Reshaping a nanobody against a gammaproteobacterial nucleotide-binding protein

A phenylalanine, set in a loop between an arginine and an aspartate, marked the site on this target, a nucleotide-binding protein from Gammaproteobacteria. Every structure and binding outcome here came from computation, and nothing was measured.

Target sequence: MPSFDIVSEVDLQEARNAVDNASREVESRFDFRGVEATFELNDANKTIKVLSESDFQVNQLLDILRAKLLRARY

Starting nanobody: QVQLVESGGGLVQAGDSLRLSCAASGLTSSTTALGWFRQAPGREREFVASILVKNGKTYGTDSVKGRFAISRDNAKNTMYLQMNSLKPEDTAVYYCAAQEKLSGGDYQDYWGQGTQVTVSS

Predicted starting complex, target first:
Amino acid sequence: MPSFDIVSEVDLQEARNAVDNASREVESRFDFRGVEATFELNDANKTIKVLSESDFQVNQLLDILRAKLLRARY
Amino acid sequence: QVQLVESGGGLVQAGDSLRLSCAASGLTSSTTALGWFRQAPGREREFVASILVKNGKTYGTDSVKGRFAISRDNAKNTMYLQMNSLKPEDTAVYYCAAQEKLSGGDYQDYWGQGTQVTVSS
Repeated sequence: MPSFDIVSEVDLQEARNAVDNASREVESRFDFRGVEATFELNDANKTIKVLSESDFQVNQLLDILRAKLLRARY
Repeated sequence: QVQLVESGGGLVQAGDSLRLSCAASGLTSSTTALGWFRQAPGREREFVASILVKNGKTYGTDSVKGRFAISRDNAKNTMYLQMNSLKPEDTAVYYCAAQEKLSGGDYQDYWGQGTQVTVSS
């Protein structure tokens, strides 16, 4: 499955919040219903792996995640 | 402006087939997916099936897999839900839906008026 790693510039709690918020959005959208789509936070590497079924869907997930990372700084 | 009009609902017997149609107008390059949802009395609206605009891949909820198939006309203005081997538990109002990506990364769903499907035993 296509994937992409993004390096987190925020602290781990902010990254966790962003991943949680991104995951909730994906779960709510019907264009992702039934789609393999995951965010995997690696604390040691400060990376977030984004996996889905196609490059197009990976790019959609990256757009969602980037928006949540900007908002993660409460 | 996206407008969705369902047709093809009705009363059928268990085991019958029925095909729902959704006439969609106003679809743009921002439309990401088309789909069908249903709502039985006293229950929440639930996902049935979808087709992604970009690549044409289809998805369906487990309870309808192997029985229902979503498709689009190549002219891109009509979506269908073929429903085979209907069961009484498929009784619901069926809604056509479209999802559009807005500027700024948000999205908006559009819904049709719904068409009643009733399956008697």

Numbering runs sequentially along each chain and follows no antibody scheme. In the starting model, target Phe30 was surrounded by the nanobody's Ala33, Phe37, Ser50, Ala97, Gln99 and Asp109, while binder Lys57 and Lys101 formed salt bridges with target Glu53 and Asp63. At each step a script introduced mutations into the template, meaning the best design so far.

The first step combined p.Gly35Tyr in CDR1 with p.Tyr107Trp in CDR3 and was predicted to be severely damaging. Gly35 had grazed target Phe30, while Tyr107 had hydrogen-bonded to target Ser28 and rested on Arg29. The variant could not be placed reliably. A ring replacing glycine may have crowded the phenylalanine, although the lost hydroxyl at 107 could also have mattered.

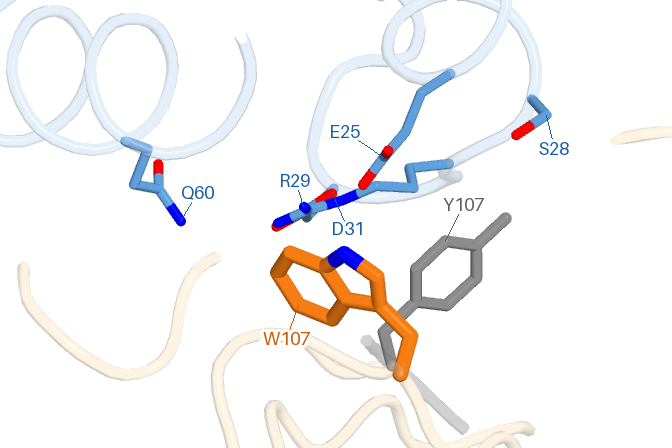
The p.Tyr107Trp mutation overlaid on the earlier pose, with the old side chain gray, the new one orange and target residues, including Ser28 and Arg29, blue. Here and below, any dashes link polar atoms that lie close in one sampled model; the discussion ignores those that don't recur across predictions.

Together, p.Tyr59Ala in CDR2 and p.Ala97Ser and p.Tyr107Lys in CDR3 were expected to reduce affinity sharply. No dependable pose emerged. Tyr59 had covered target Gly34 and Val35 and hydrogen-bonded to Glu53, so this step stripped aromatic surface from both 59 and 107 while putting a polar group where Ala97 had met target Phe30.

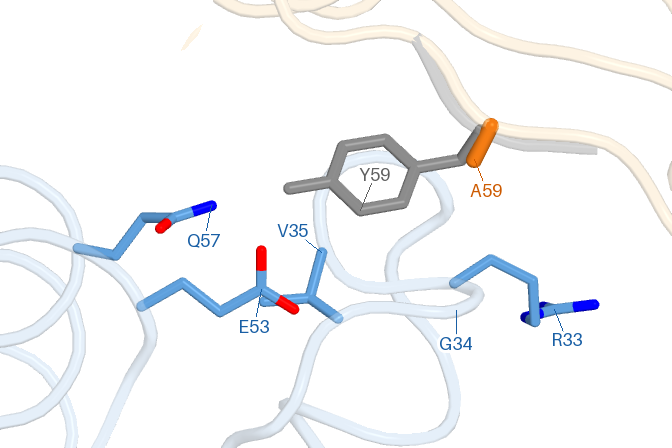
The p.Tyr59Ala mutation on the earlier pose, near target Gly34, Val35 and Glu53.

Next, p.Thr32Leu and p.Gly35Arg in CDR1, with p.Asp109Tyr in CDR3, were computed to be highly unfavorable. Thr32 had brushed target Asp31 and Gln60, and the other two had bordered target Phe30. Every replacement was larger, which suggested crowding, but the model was too uncertain to show new contacts.

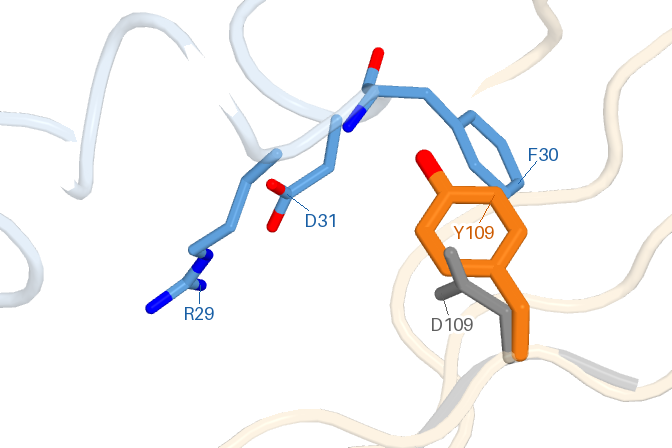
The p.Asp109Tyr mutation on the earlier pose, beside target Arg29, Phe30 and Asp31.

The CDR1 pair p.Thr32Val and p.Ala33Thr was predicted to impair binding. Ala33 had lain against target Phe30 and Asp31, where a branched side chain may not have fitted, and valine removed the hydroxyl at 32. Again the orientation remained unresolved.

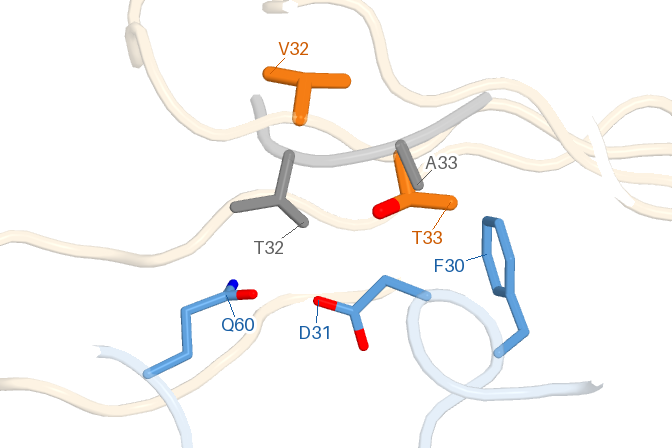
The p.Ala33Thr and p.Thr32Val mutations on the earlier pose, with target Phe30, Asp31 and Gln60.

A large reduction in affinity was expected from p.Lys54Phe in CDR2 with p.Lys101Ile and p.Gln108Tyr in CDR3. Lys54 had leaned on target Phe56, and Gln108 had had no regular partner. No trustworthy complex was obtained, but isoleucine could not have kept the salt bridge from position 101 to target Asp63.

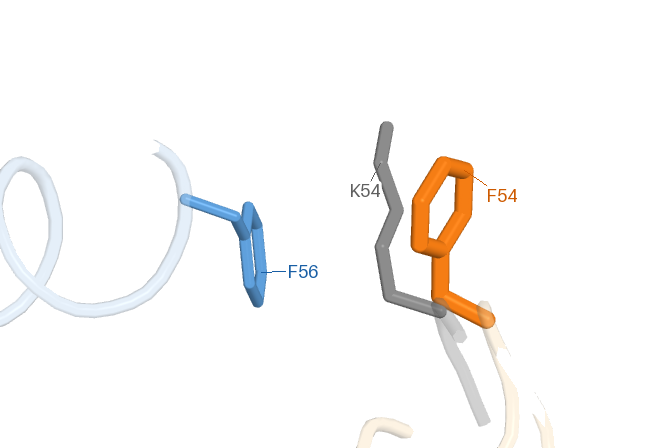
The p.Lys54Phe mutation on the earlier pose, next to target Phe56.

The combination of p.Gly35Ile, p.Lys57Tyr and p.Lys101Asn, one in each CDR, was predicted to be very damaging. It removed the lysines paired with target Glu53 and Asp63 and added bulk near target Phe30. Either change might have accounted for the lack of a credible pose. The starting design remained the template.

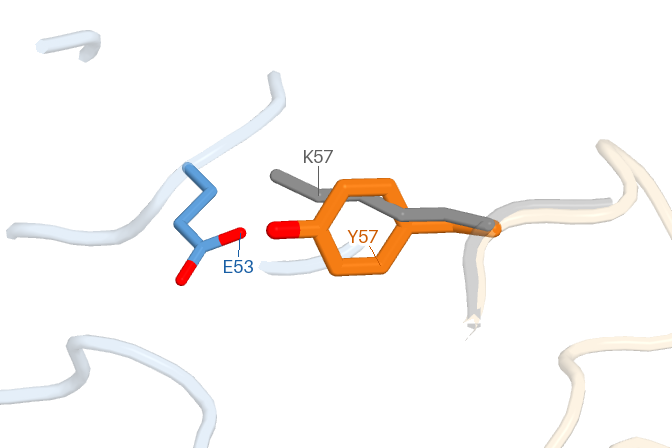
The p.Lys57Tyr mutation on the earlier pose, next to target Glu53.

Then p.Leu52Ile in CDR2 and p.Lys101Tyr in CDR3 were predicted to improve binding. Ile52 kept the contact with target Asp31 and also reached Phe56. Tyr101 traded the salt bridge to target Asp63 for a hydrogen bond and packing, plausibly satisfying the carboxylate while covering more surface. Nearby, binder Phe47 gained contact with target Phe30, while binder Asp109 lost it and Tyr59 gave up its hydrogen bond to target Glu53. Both mutations entered the template.

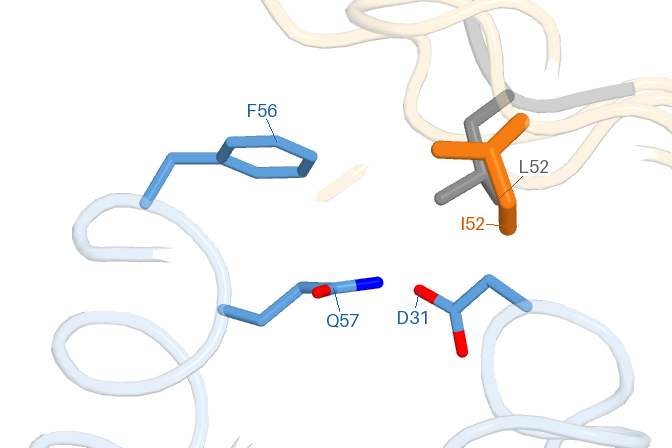
The p.Leu52Ile mutation with target Asp31, Phe56 and Gln57.

Within CDR3, p.Gln99Glu, p.Tyr107Trp and p.Gln108Pro were computed to be favorable. Position 99 shifted its hydrogen bond from the backbone of target Asp31 to that of Phe30, though its new charge lay close to Asp31. Trp107 lost the tyrosine's contacts with target Glu25 and Arg29, whereas Pro108 newly met Phe30. The backbone of binder Glu100 and Tyr101 now hydrogen-bonded to target Arg29, suggesting a better-seated loop, perhaps helped by proline's rigidity. All three were carried forward.

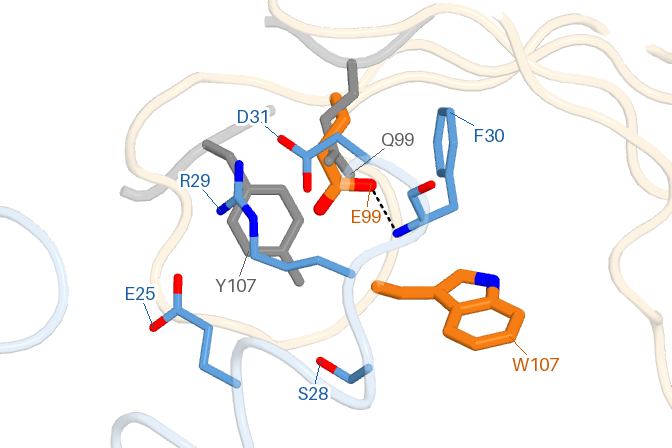
The p.Gln99Glu and p.Tyr107Trp mutations with target Glu25, Arg29, Phe30 and Asp31.

The CDR3 mutations p.Gly104Ser and p.Trp107Phe were predicted to be tolerated, without gain. Neither position engaged the target consistently before or after, and the template was unchanged.

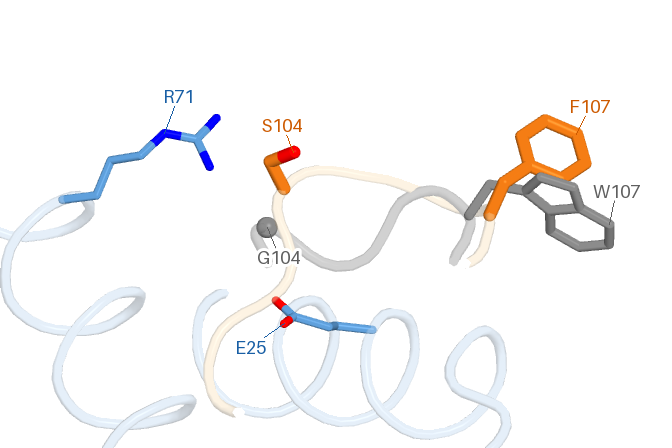
The p.Trp107Phe and p.Gly104Ser mutations with target Glu25 and Arg71.

In the same loop, p.Tyr101Phe with p.Leu102Phe was expected to reduce affinity. Tyr101 had hydrogen-bonded to target Asp63 and the backbone of Asn59 and Gln60, whereas Phe101 merely rested against Gln60 and Asp63. Phe102 kept the leucine's contact with target Asp63 but lost Ile64. The missing hydroxyl was a likely cause, though the two effects could not be separated.

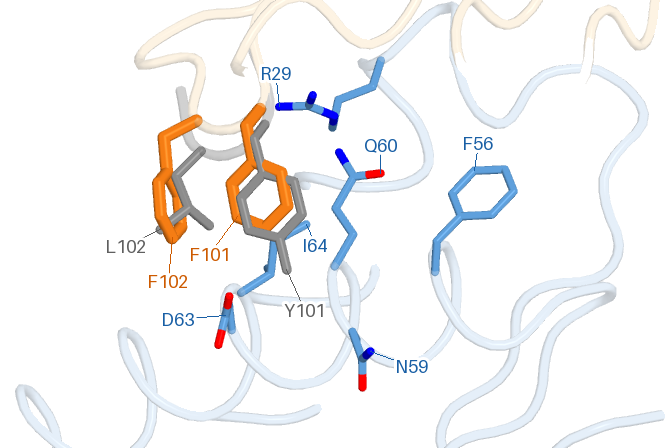
The p.Tyr101Phe and p.Leu102Phe mutations with target Asn59, Gln60, Asp63 and Ile64.

Pairing p.Ser103Tyr with p.Trp107Phe, also in CDR3, was computed to be neutral. Ser103 had hydrogen-bonded to target Arg29, which the tyrosine only skimmed, and position 107 stayed disengaged. The serine's bond therefore seemed dispensable. Neither mutation was kept.

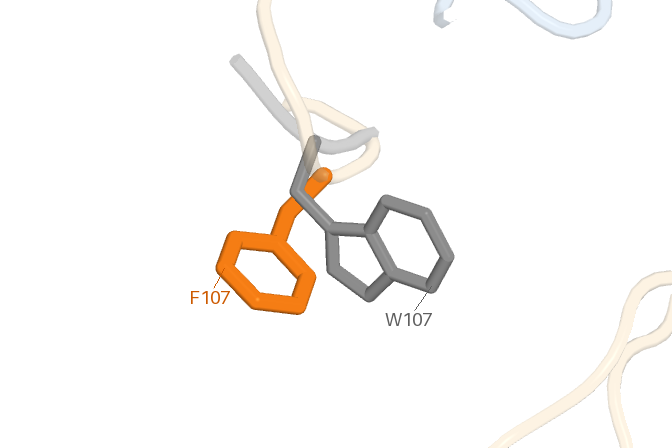
The p.Trp107Phe mutation, with no target residue near enough to draw.

Little change in affinity was expected from p.Asn55Ser in CDR2 with p.Trp107Phe. Position 55 made no lasting contact in either form. This time Phe107 settled against target Glu25, Ser28 and Arg29, but the added packing brought no evident benefit, and the template stood.

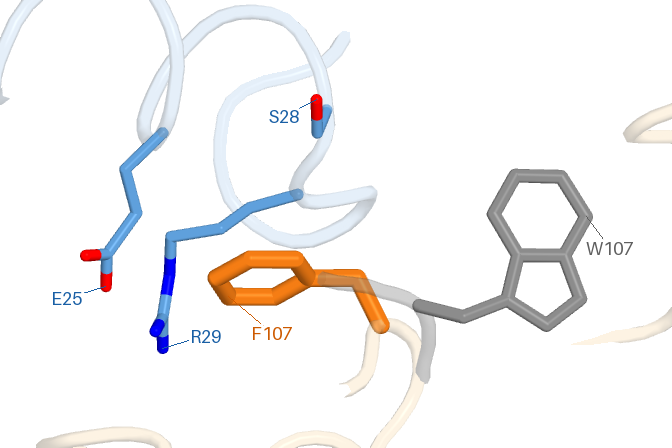
The p.Trp107Phe mutation with target Glu25, Ser28 and Arg29.

The step comprising p.Lys54Thr, p.Tyr101Ser and p.Pro108Met was predicted to impair binding greatly. Thr54 still touched target Phe56. Ser101 hydrogen-bonded to target Arg29 but no longer reached the helix bearing Gln60 and Asp63, and Met108 lost the proline's contact with target Phe30. The backbone bond from binder Glu100 to target Arg29 also disappeared, consistent with a general loosening of CDR3.

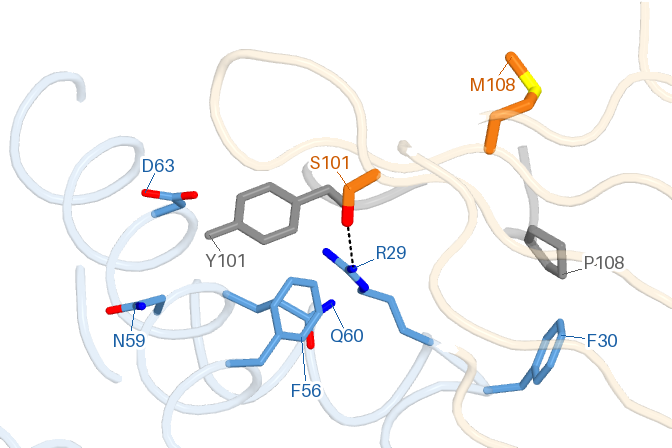
The p.Tyr101Ser and p.Pro108Met mutations with target Arg29, Phe30, Gln60 and Asp63.

Adding p.Thr31Ile in CDR1 to p.Trp107Phe and p.Asp109Ala in CDR3 was predicted to be advantageous. Unlike the tryptophan, Phe107 lay against target Glu25, Ser28 and Arg29, while positions 31 and 109 had no persistent contacts before or after. Since the same packing had already appeared without benefit, the contacts did not explain the gain. This variant became the template.

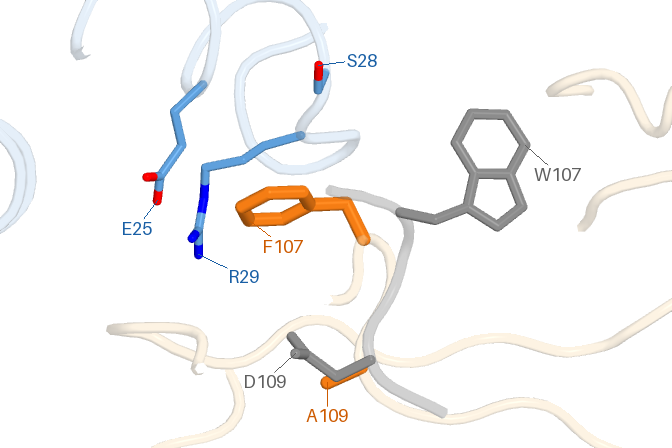
The p.Trp107Phe and p.Asp109Ala mutations with target Glu25, Ser28 and Arg29.

With p.Leu34Tyr in CDR1 and p.Glu100Asp and p.Tyr101Arg in CDR3, predicted binding was essentially unchanged. Position 34 stayed at the fringe of target Phe30, and Asp100 preserved the backbone bond to target Arg29. Arg101 replaced the tyrosine's hydrogen bonds with a salt bridge to target Asp63 and still lay along Gln60, so a long cationic side chain appeared to be a workable substitute. The template was retained.

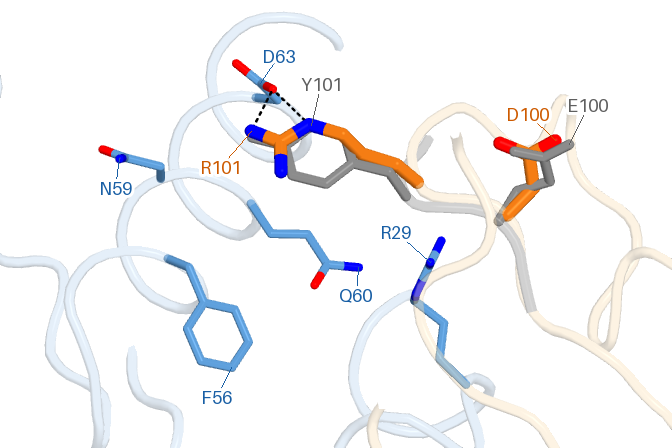
The p.Tyr101Arg and p.Glu100Asp mutations with target Arg29, Gln60 and Asp63.

The set p.Leu34Ile, p.Tyr59Phe and p.Tyr101Gly was computed to be unfavorable. Ile34 remained marginal, and Phe59 covered target Arg33 and Gly34 as the tyrosine had. Gly101 held only the backbone bond to target Arg29, making its lost contacts with target Phe56, Asn59, Gln60 and Asp63 the most plausible explanation.

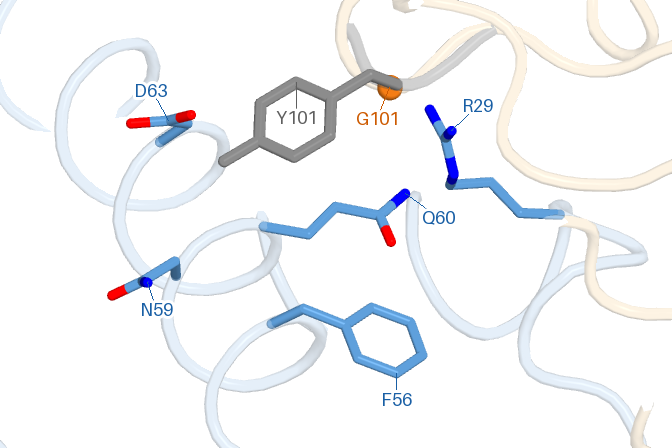
The p.Tyr101Gly mutation with target Arg29, Phe56, Gln60 and Asp63.

Jointly, p.Lys54Phe, p.Tyr59Ser and p.Glu99Gln were predicted to be tolerated, with no net change. Phe54 extended the lysine's contact with target Phe56 to target Ser54 and Gln57, and Ser59 exchanged packing on target Gly34 for a hydrogen bond to the Arg33 backbone. Gln99 removed the like charge near target Asp31 but lost the bond to the Phe30 backbone. Gains and losses may have cancelled, and none of these was adopted.

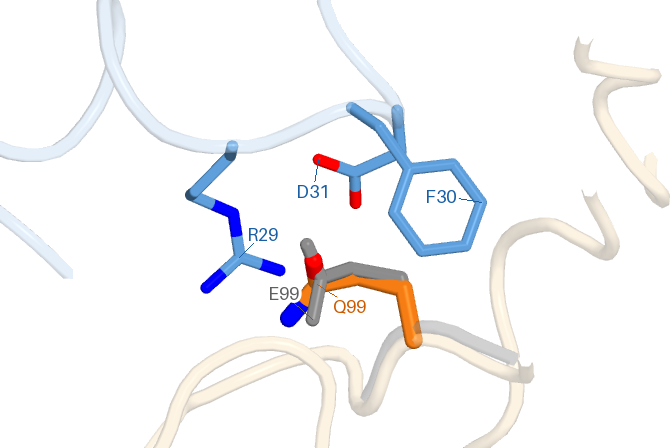
The p.Glu99Gln mutation with target Arg29, Phe30 and Asp31.

Introducing p.Ala33Val, p.Lys54Ala and p.Glu100Asp was expected to reduce affinity markedly. The complex could not be modelled with confidence. Asp100 had been accommodated earlier, so suspicion fell on shortening Lys54, which had touched target Phe56, and on branching at 33 beside target Phe30 and Asp31, as with threonine before.

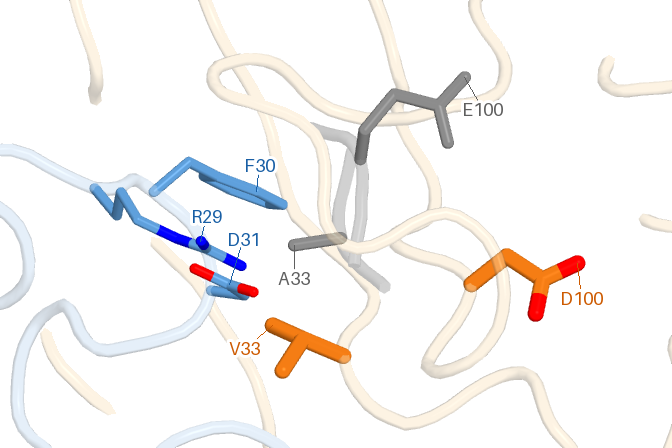
The p.Ala33Val and p.Glu100Asp mutations with target Arg29, Phe30 and Asp31.

The mutations p.Leu34Phe, p.Tyr101Asp and p.Phe107Trp were computed to be strongly unfavorable. Phe34 remained peripheral, and Trp107 kept target Glu25 and Arg29 but lost Ser28. Asp101 formed a salt bridge with target Arg29, yet forfeited the tyrosine's helix contacts and brought negative charge close to target Asp63. Repulsion there may explain why binder Leu102 also left target Asp63 and Ile64.

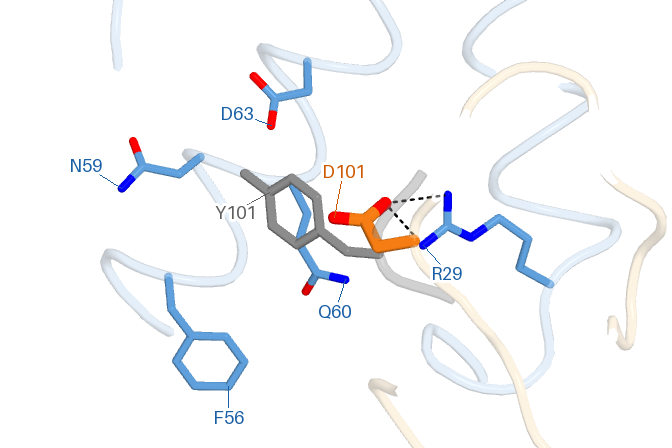
The p.Tyr101Asp mutation with target Arg29, Gln60 and Asp63.

The best design overall carried p.Thr31Ile, p.Leu52Ile, p.Gln99Glu, p.Lys101Tyr, p.Tyr107Phe, p.Gln108Pro and p.Asp109Ala. It was predicted to bind far better than the starting nanobody, through a confidently modelled interface.

Final nanobody: QVQLVESGGGLVQAGDSLRLSCAASGLTSSITALGWFRQAPGREREFVASIIVKNGKTYGTDSVKGRFAISRDNAKNTMYLQMNSLKPEDTAVYYCAAEEYLSGGDFPAYWGQGTQVTVSS

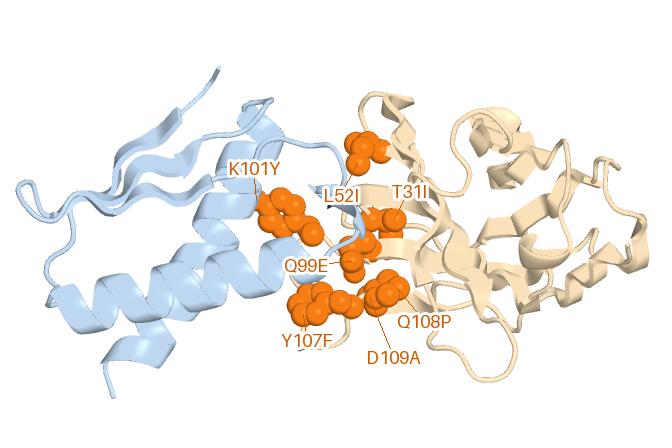
The whole final complex, with the target pale blue, the binder pale orange and side chains that differ from the start as orange spheres.

The predictions favored a close-fitting enclosure for target Phe30, built from the binder's small Ala33, Ser50 and Ala97, its framework rings Phe37 and Phe47, and Glu99 and Pro108. They also favored a CDR3 that offered backbone hydrogen bonds to target Arg29, with Phe107 alongside and Leu102 against target Ile64. At binder position 101 they preferred a long side chain able to donate a hydrogen bond to target Asp63, with tyrosine and arginine faring comparably. Binder Lys57 remained paired with target Glu53, while binder positions 34, 54 and 59 appeared more permissive.

Mutations always came in groups, so individual blame remained an inference. Still, the predictions argued against enlarging binder Gly35, branching binder Ala33, or placing a short, purely hydrophobic or acidic side chain at position 101.